Side-chain swaps in a minibinder against a phosphoglycerate mutase family protein

The starting design was a 70-residue minibinder that laid a three-stranded sheet and an acidic loop against a phosphoglycerate mutase family protein from Bacillota. All structures, and all gains, losses and ties in binding, were computed rather than measured.

Target sequence: MIYLMRHGADPVDRYGGWSEYGLTEVGRSQVNSAKHKLLGKGITGIYSSDLNRAKETAEIVADVLSLKITYLPQFREVNNGLLAGMKKVEAVEKYPGKYFRTLDWAETWPEGESPEQFFRRIKSAWYSFKKKVGSRNVLLVTHGGVINIILCLENGIFYTNKELHFKINDAEIIQMDV

Starting design: MEKGFSNLKLLKEPQKFPDDDNPDIDMYLYVYKMTNKELGEELRIPILIFKQDGEIIMISVLIVTEKIKQ

In silico complex, binder last:
């Protein structure tokens, strides 16, 4: 059984992606409210994206579960390059009309990755991860964009960056029958 | 201020769009202009307003200075 968890809230006025910004106070509150849902699930391992917001989320959960964290950079959010952590008001001036949903499939973020590169990275990481964890009950702390790809793969949905396929709330926990 | 900025003007109709990372948040972009006669410059002032459930939850402002062209 694999449990997916989106990190708690980070600054709403800044781009995420490969941002170094961590949890807001709201984000910490969300994770603290959600963490007890993971008790009694038989979880024996915690894996996390190594981006600070995911790391901070995983640390709160790891304390409750009394488990160590294994960091997996392959589960980072999309590499949005020069826009990482940028104020959104600045981004609309510097990169007008450039949003994840407006990128062509092979079009990269400036100094970042394309939707195609992101999709292939997560697909490869996810299938390798499932093989690695086998039948163990584990937690993966990651990002909204990553979970959207994973859910598309597991439900046979054709992924495109042009749509938000699944609404995943901050600190939401999703049980995967894999 | 007489030698400072004057004539605050909205350059275009506000643009509304969703936040890709926060689907329950709408963003509203307002772009204003002001003239600094002393420096021969115009200020372009984008204001991004974040709303959730009809309430403003954050306001972000940037000031961009542009030279007045002939």
């Amino acid at each position: 059984m694999i449990y997916l968890m989106r990190h708690g809230a980070d600054p709403v006025d800044r781009y995420g992606g490969w941002s170094e910004y961590g949890l807001t106070e709201v984000g910490r509150s969300q994770v603290n409210s959600a963490k007890h849902k993971l008790l009694g699930k038989g979880i024996t391992g915690i894996y996390s994206s190594d981006l600070n917001r995911a790391k901070e989320t995983a640390e709160i959960v790891a304390d409750v579960l009394s488990l160590k964290i294994t960091y997996l950079p392959q589960f980072r959010e999309v590499n949005n390059g020069l826009l990482a952590g940028m104020k959104k008001v600045e981004a609309v001036e510097k990169y007008p009309g450039k949003y994840f949903r407006t990128l062509d499939w092979a079009e990269t973020w400036p100094e970042g990755e394309s939707p195609e590169q992101f999709f292939r990275r997560i697909k490869s990481a996810w299938y390798s991860f499932k093989k690695k964890v086998g039948s163990r009950n584990v937690l993966l702390v990651t990002h909204g964009g990553v979970i959207n790809i994973i859910l598309c793969l597991e439900n046979g949905i054709f992924y495109t960056n042009k749509e938000l396929h699944f609404k995943i709330n901050d600190a939401e926990i999703i049980q995967m029958d894999v | 201020m007489e030698k400072g900025f004057s004539n605050l003007k909205l350059l275009k109709e506000p643009q509304k769009f969703p936040d890709d990372d926060n689907p329950d948040i709408d963003m509203y972009l307002y772009v204003y202009k002001m003239t600094n006669k002393e420096l021969g410059e115009e200020l372009r002032i984008p204001i991004l307003i974040f709303k959730q459930d009809g309430e403003i939850i954050m306001i972000s402002v940037l000031i961009v200075t542009e030279k007045i062209k002939q």

The binder's sheet covered target helix residues K88, V89, E90, V92 and E93, chiefly through L29, P46, L48, S60 and L62, while its R44 formed a salt bridge with target E93. Binder I25, F50 and M58 met the target loop bearing V12 and D13. In the binder's acidic loop, D19, D20 and D24 paired with target K88, R101 and K167, respectively. Each variant was compared with the working design, the best one found up to that point.

The first variant, D20A/L48F/S60R, was predicted to lower affinity sharply. It had no reliable docked arrangement, so only the old contacts offer clues. Alanine could not keep the salt bridge from D20 to target R101, and the larger residues at 48 and 60 may have crowded target V89. The starting design was retained.

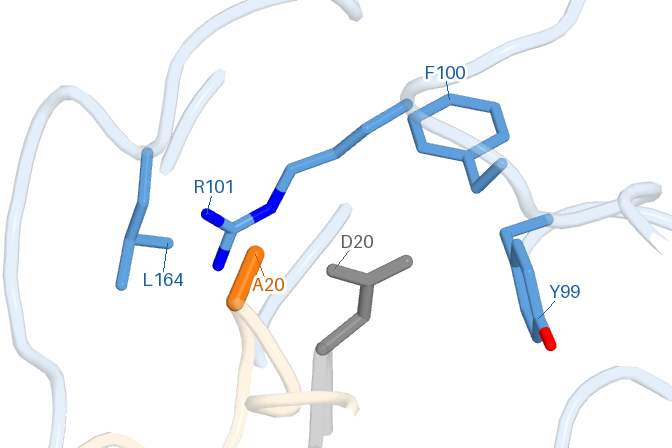
D20A, overlaid on the earlier design's pose near target Y99, F100, R101 and L164, with the old side chain gray, the new one orange and target residues blue. In every panel, a dashed line is a polar contact in that particular model; the text counts only contacts that most of the models share.

For R44L/M58F, the model indicated impaired binding. Phenylalanine at 58 lay against target V12 and D13 just as methionine had, but leucine at 44 gave up the salt bridge to target E93 and found no lasting partner. That lost charge pair is a plausible cause, although binder I25 also slipped off target V12.

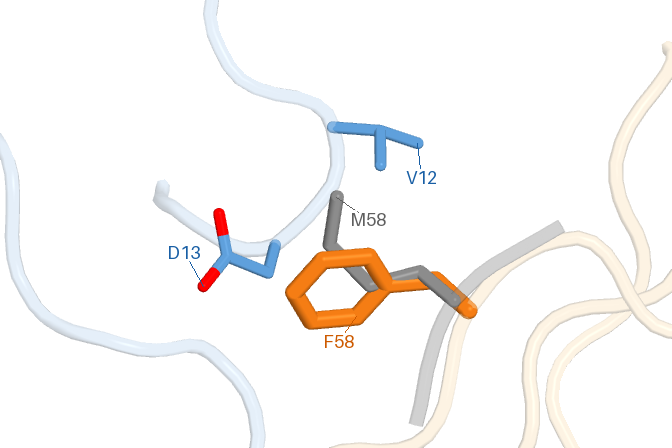
M58F beside target V12 and D13.

With I47M/S60Y, the binder was expected to hold the target far less firmly, and it could not be placed with confidence. Binder I47 had only grazed target V89, whereas the small S60 had rested directly against it. A tyrosine ring may need more room than that spot offers, though the two swaps were not separated.

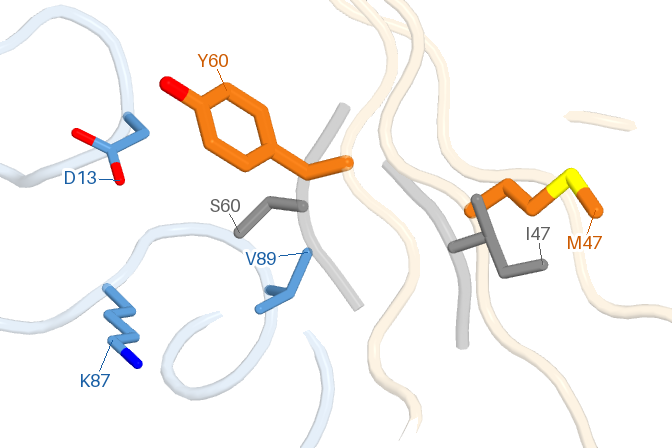
S60Y and I47M with target D13, K87 and V89.

Predicted affinity after I25F/F50S/L62Q stood far below that of the working design, again without a dependable pose. Binder I25 had touched target V12, F50 had spanned target V12, D13 and K88, and L62 had covered target V89, E90 and E93. Enlarging the first and making the other two polar probably disrupted nonpolar packing on both sides of the site.

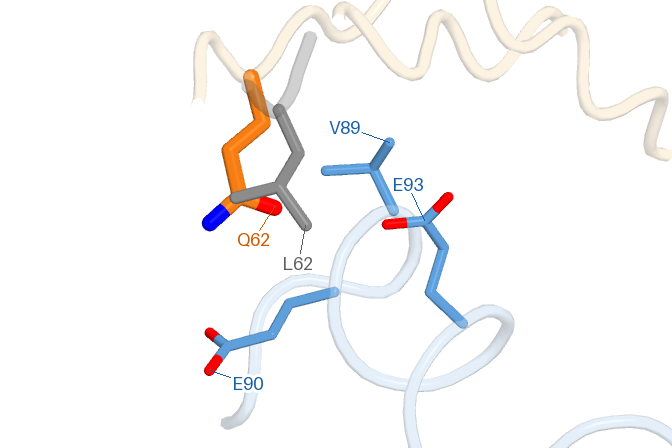
L62Q with target V89, E90 and E93.

The swaps D19Q/D24Q/V64H lowered computed affinity greatly. Binder Q19 traded a salt bridge with target K88 for a hydrogen bond and added a backbone hydrogen bond to target R101. Binder Q24 left target K167 to hydrogen-bond with target D170, while position 64 remained out of steady contact. Removing two negative charges together may have cost too much against this basic surface.

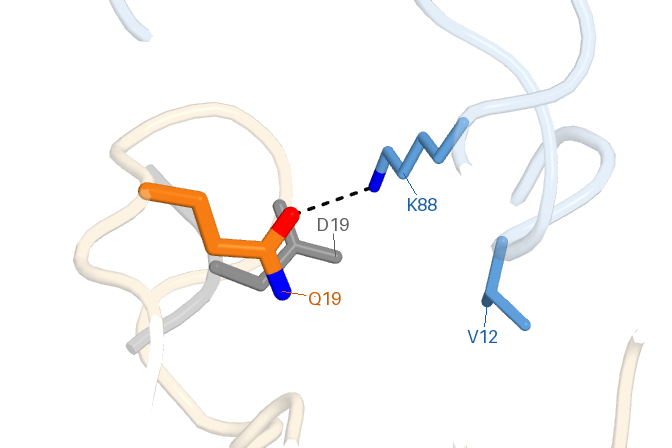
D19Q near target V12 and K88.

Modelling of D20I/M27Q pointed to severely impaired binding and gave no trustworthy complex. Binder M27 had merely brushed target K88, so the more evident loss was the pairing of D20 with target R101. Isoleucine, like the earlier alanine, had no charge to offer the arginine.

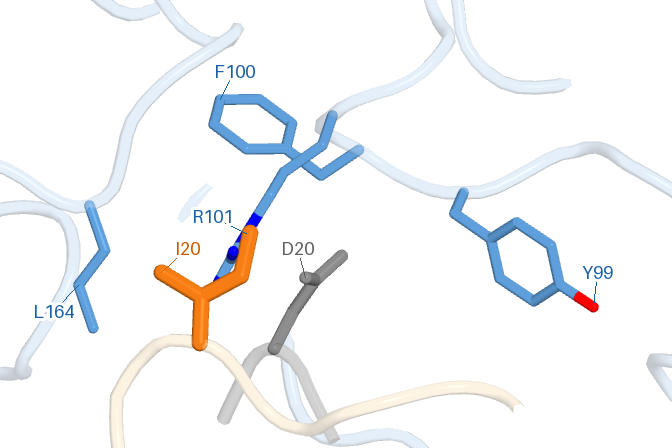
D20I, overlaid on the earlier design's pose near target Y99, F100, R101 and L164.

With F17W/F50Y/V61D, the modelled binder held the target less firmly despite several new contacts. Tryptophan at 17 reached beyond target Y99 to V92 and G97, and aspartate at 61 formed a salt bridge with target K87. However, tyrosine at 50 lost the contact with target K88, and binder L62 came away from target V89 and E90. The added contacts may not have repaid the disturbed sheet packing.

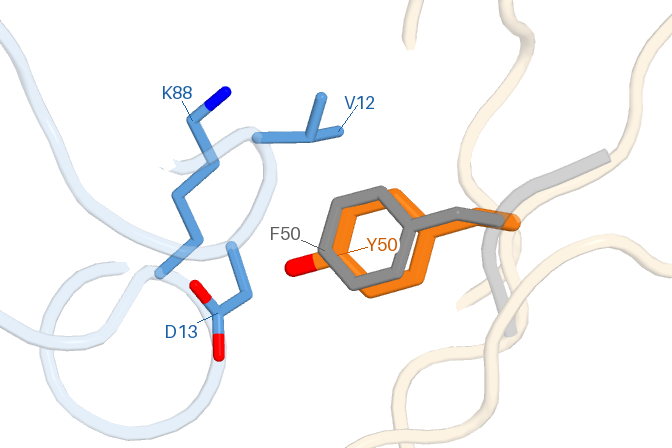
F50Y with target V12, D13 and K88.

Expected affinity after L29R/L62P fell below that of the working design. Arginine at 29 stayed against target V92 and gained a salt bridge to target E93, but proline at 62 no longer reached E93, and binder S60 lost target V89. Proline lacks the backbone NH that strands use for pairing, so it may have distorted the sheet.

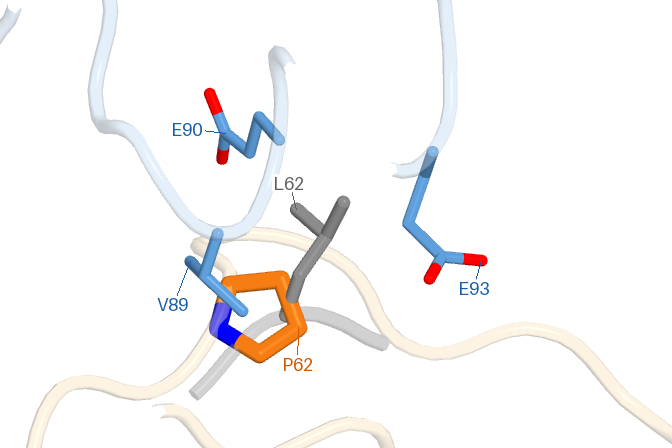
L62P with target V89, E90 and E93.

The combination K9E/F17L/P23E raised predicted affinity and became the working design. Binder position 9 made no steady contact before or after, L17 kept the packing on target Y99, and E23 kept target L164 while releasing K167. Nearby, binder P18 settled on target Y99, and D20 shifted its packing from target R101 to F100, whose backbone it now hydrogen-bonded. Binder D21 also escaped an unfavorable approach to target E77. A better-seated, more negative loop could explain the gain, but no single swap can be credited.

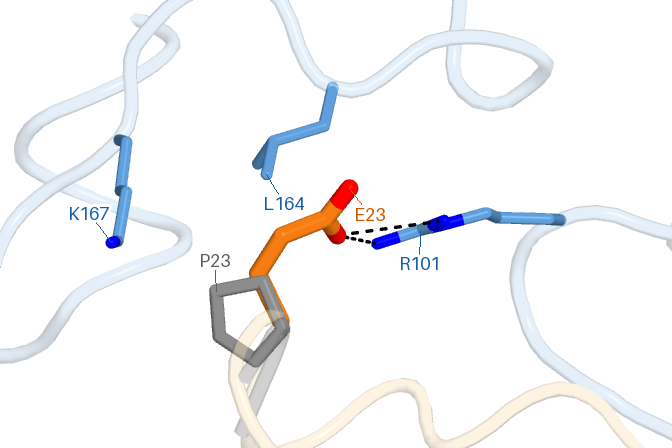
P23E near target R101, L164 and K167.

For D19N/M58L, the model indicated improved binding, and both swaps were carried forward. Asparagine at 19 replaced the salt bridge to target K88 with a hydrogen bond, and leucine at 58 took over methionine's contact with target D13. Binder P18 and D20 both gained packing against target R101, which may have been the benefit. Position 19 thus did not require a charge in this setting, which suggests that the earlier drop with D19Q owed something to glutamine's length or its companion swaps.

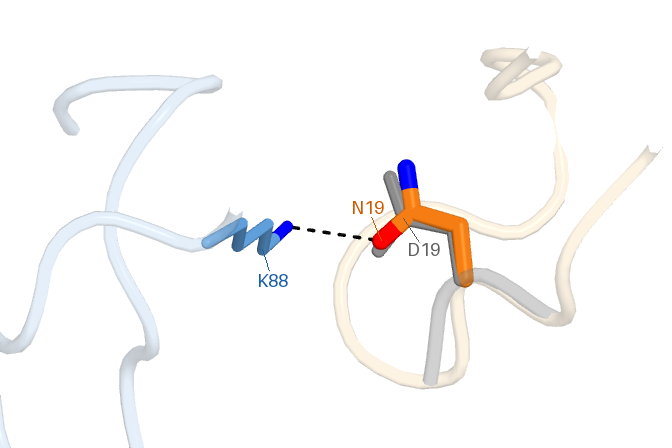
D19N beside target K88.

With N22H/R44L, the binder was predicted to hold the target less firmly. Binder N22 had only skimmed the surface, whereas histidine hydrogen-bonded to target D10 and K88 and lay against V12. Binder E23 also gained a salt bridge to target R6. Against these additions stood the loss, once more, of the bridge from binder R44 to target E93.

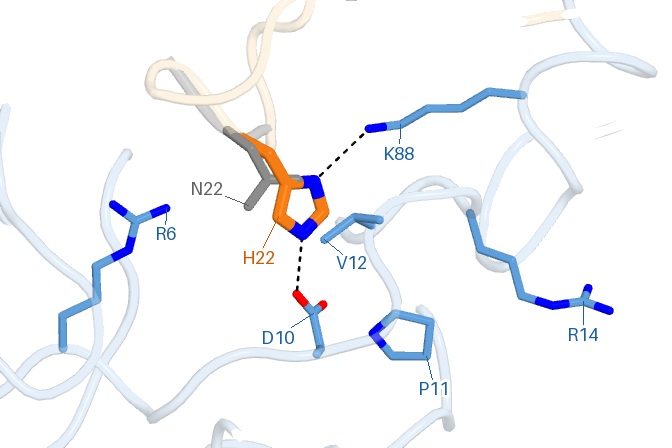
N22H among target R6, D10, P11, V12, R14 and K88.

Computed affinity after I47V/L48A/I57K stood below that of the working design. Binder positions 47 and 57 had been marginal, with V47 still grazing target V89 and K57 losing a faint touch on target V12. The clearer change was at 48, where leucine had bridged target K88, V89 and V92 and alanine reached only V89. The shorter side chain probably left this nonpolar patch underfilled.

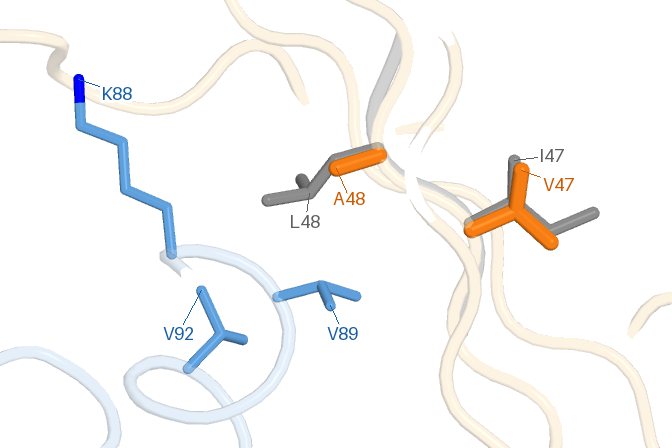
L48A and I47V with target K88, V89 and V92.

The swaps D20N/E23R/R44T cut predicted affinity sharply. Binder D20 had combined a salt bridge to target R101 with hydrogen bonds to the backbone of target F100 and R101, but the similarly sized asparagine hardly met either residue. Arginine at 23 stayed on target L164 but brought a positive charge near target R6, and threonine at 44 abandoned target E93. All three changes worked against charge complementarity, and their costs could not be separated.

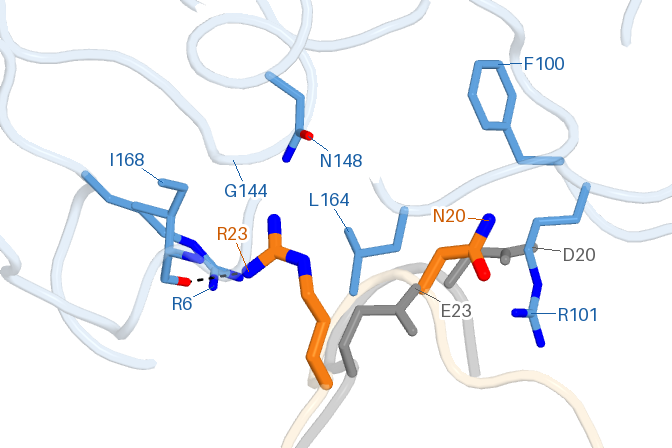
D20N and E23R with target R6, F100, R101, G144, N148, L164 and I168.

Modelling of N22H/K37P showed essentially unaltered binding, and the working design was kept. Histidine again engaged target D10, V12 and K88, binder E23 again paired with target R6, and position 37 stayed clear of the interface. These extra contacts brought no evident advantage. Because N22H was tolerated here, R44L was the likely source of the decline when those two were combined.

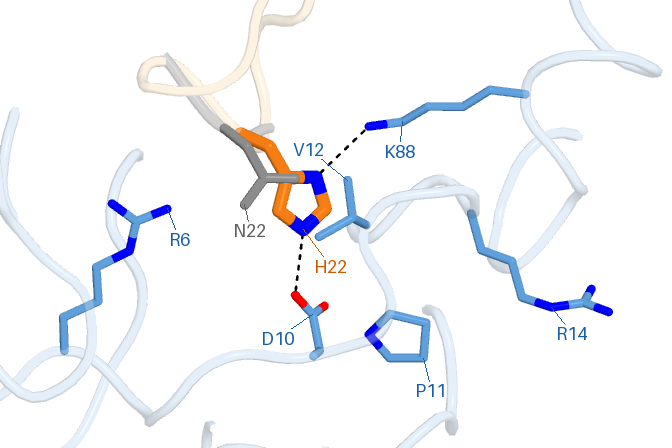
N22H with target R6, D10, P11, V12, R14 and K88.

With E23M/F50L, the binder was expected to hold the target less firmly. Methionine at 23 preserved the contact with target L164 but removed a negative charge from the loop. Leucine at 50 kept only target V12, giving up D13 and K88. As with serine and tyrosine there, the result was consistent with a preference for phenylalanine, though none of the three was tested alone.

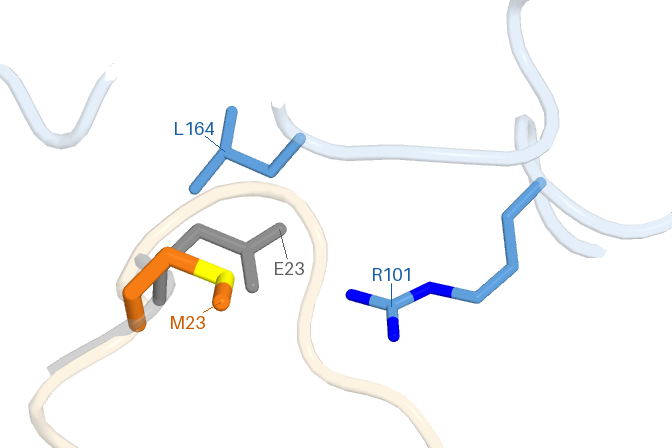
E23M near target R101 and L164.

Predicted affinity after S60W/V61A was lower than that of the working design. Tryptophan at 60 kept target V89 and added packing and a hydrogen bond with target D13, while alanine at 61 lost a faint touch on V89. Meanwhile, binder P46 lifted off target V89 and F50 off target V12. The bulky ring may have wedged the sheet away, in keeping with the arginine and tyrosine variants at 60.

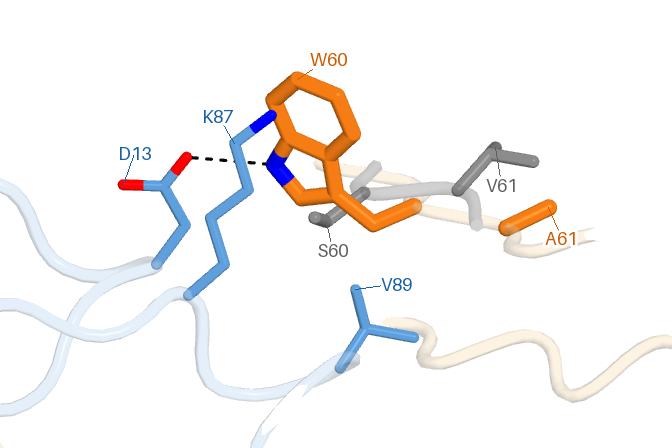
S60W and V61A with target D13, K87 and V89.

The pair K3E/I68L left computed affinity about unchanged and was not adopted. Both positions lay in loops near the binder's ends and had no steady target contact before or after. Even a charge reversal seemed to matter little there.

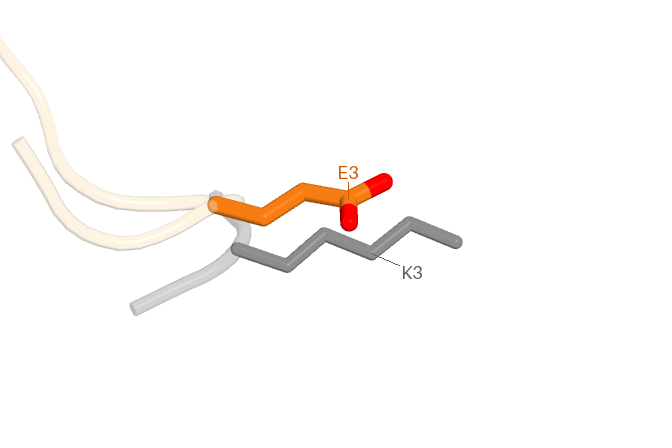
K3E, with no target residue close enough to be drawn.

For R44L/V61T, the model indicated impaired binding. Binder T61, in place of a valine that had grazed target V89, made a backbone hydrogen bond to target K87, and E23 paired with target R6. However, binder S60 lost target V89, and L44 again could not engage target E93. Every variant lacking R44 had been predicted to bind more weakly, whatever accompanied the swap.

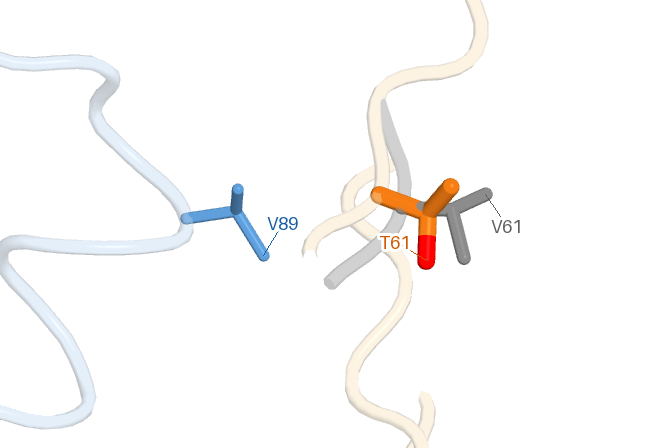
V61T beside target V89.

The best design overall was therefore the one carrying K9E/F17L/D19N/P23E/M58L. It had a confidently modelled interface and was predicted to bind better than the starting design.

Final design: MEKGFSNLELLKEPQKLPNDDNEDIDMYLYVYKMTNKELGEELRIPILIFKQDGEIILISVLIVTEKIKQ

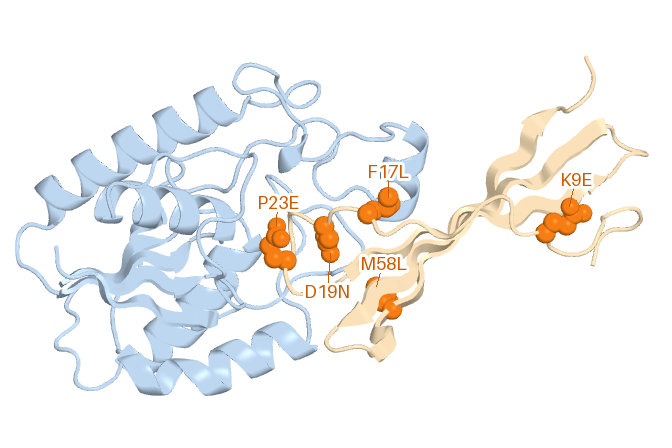
The whole final complex, with the target pale blue, the binder pale orange and side chains that differ from the start as orange spheres.

Taken together, and mostly from swaps made in groups, the predictions favored two charged anchors on the binder: aspartate at 20 for target R101 and the adjacent backbone, and arginine at 44 for target E93. They favored a loop that remained acidic, with D21 paired with target K88 and glutamate at 23 beside target L164, while a neutral asparagine sufficed at 19. On the sheet, they favored leucines at 48 and 62 over the target helix around V89, phenylalanine at 50 across target V12, D13 and K88, and a small serine at 60. The changes to avoid were neutralizing either anchor, placing a positive charge near target R6, adding bulk at 60, shrinking 48 or 50, and putting proline or a polar residue at 62. New contacts at the edges did not make up for losing these central ones.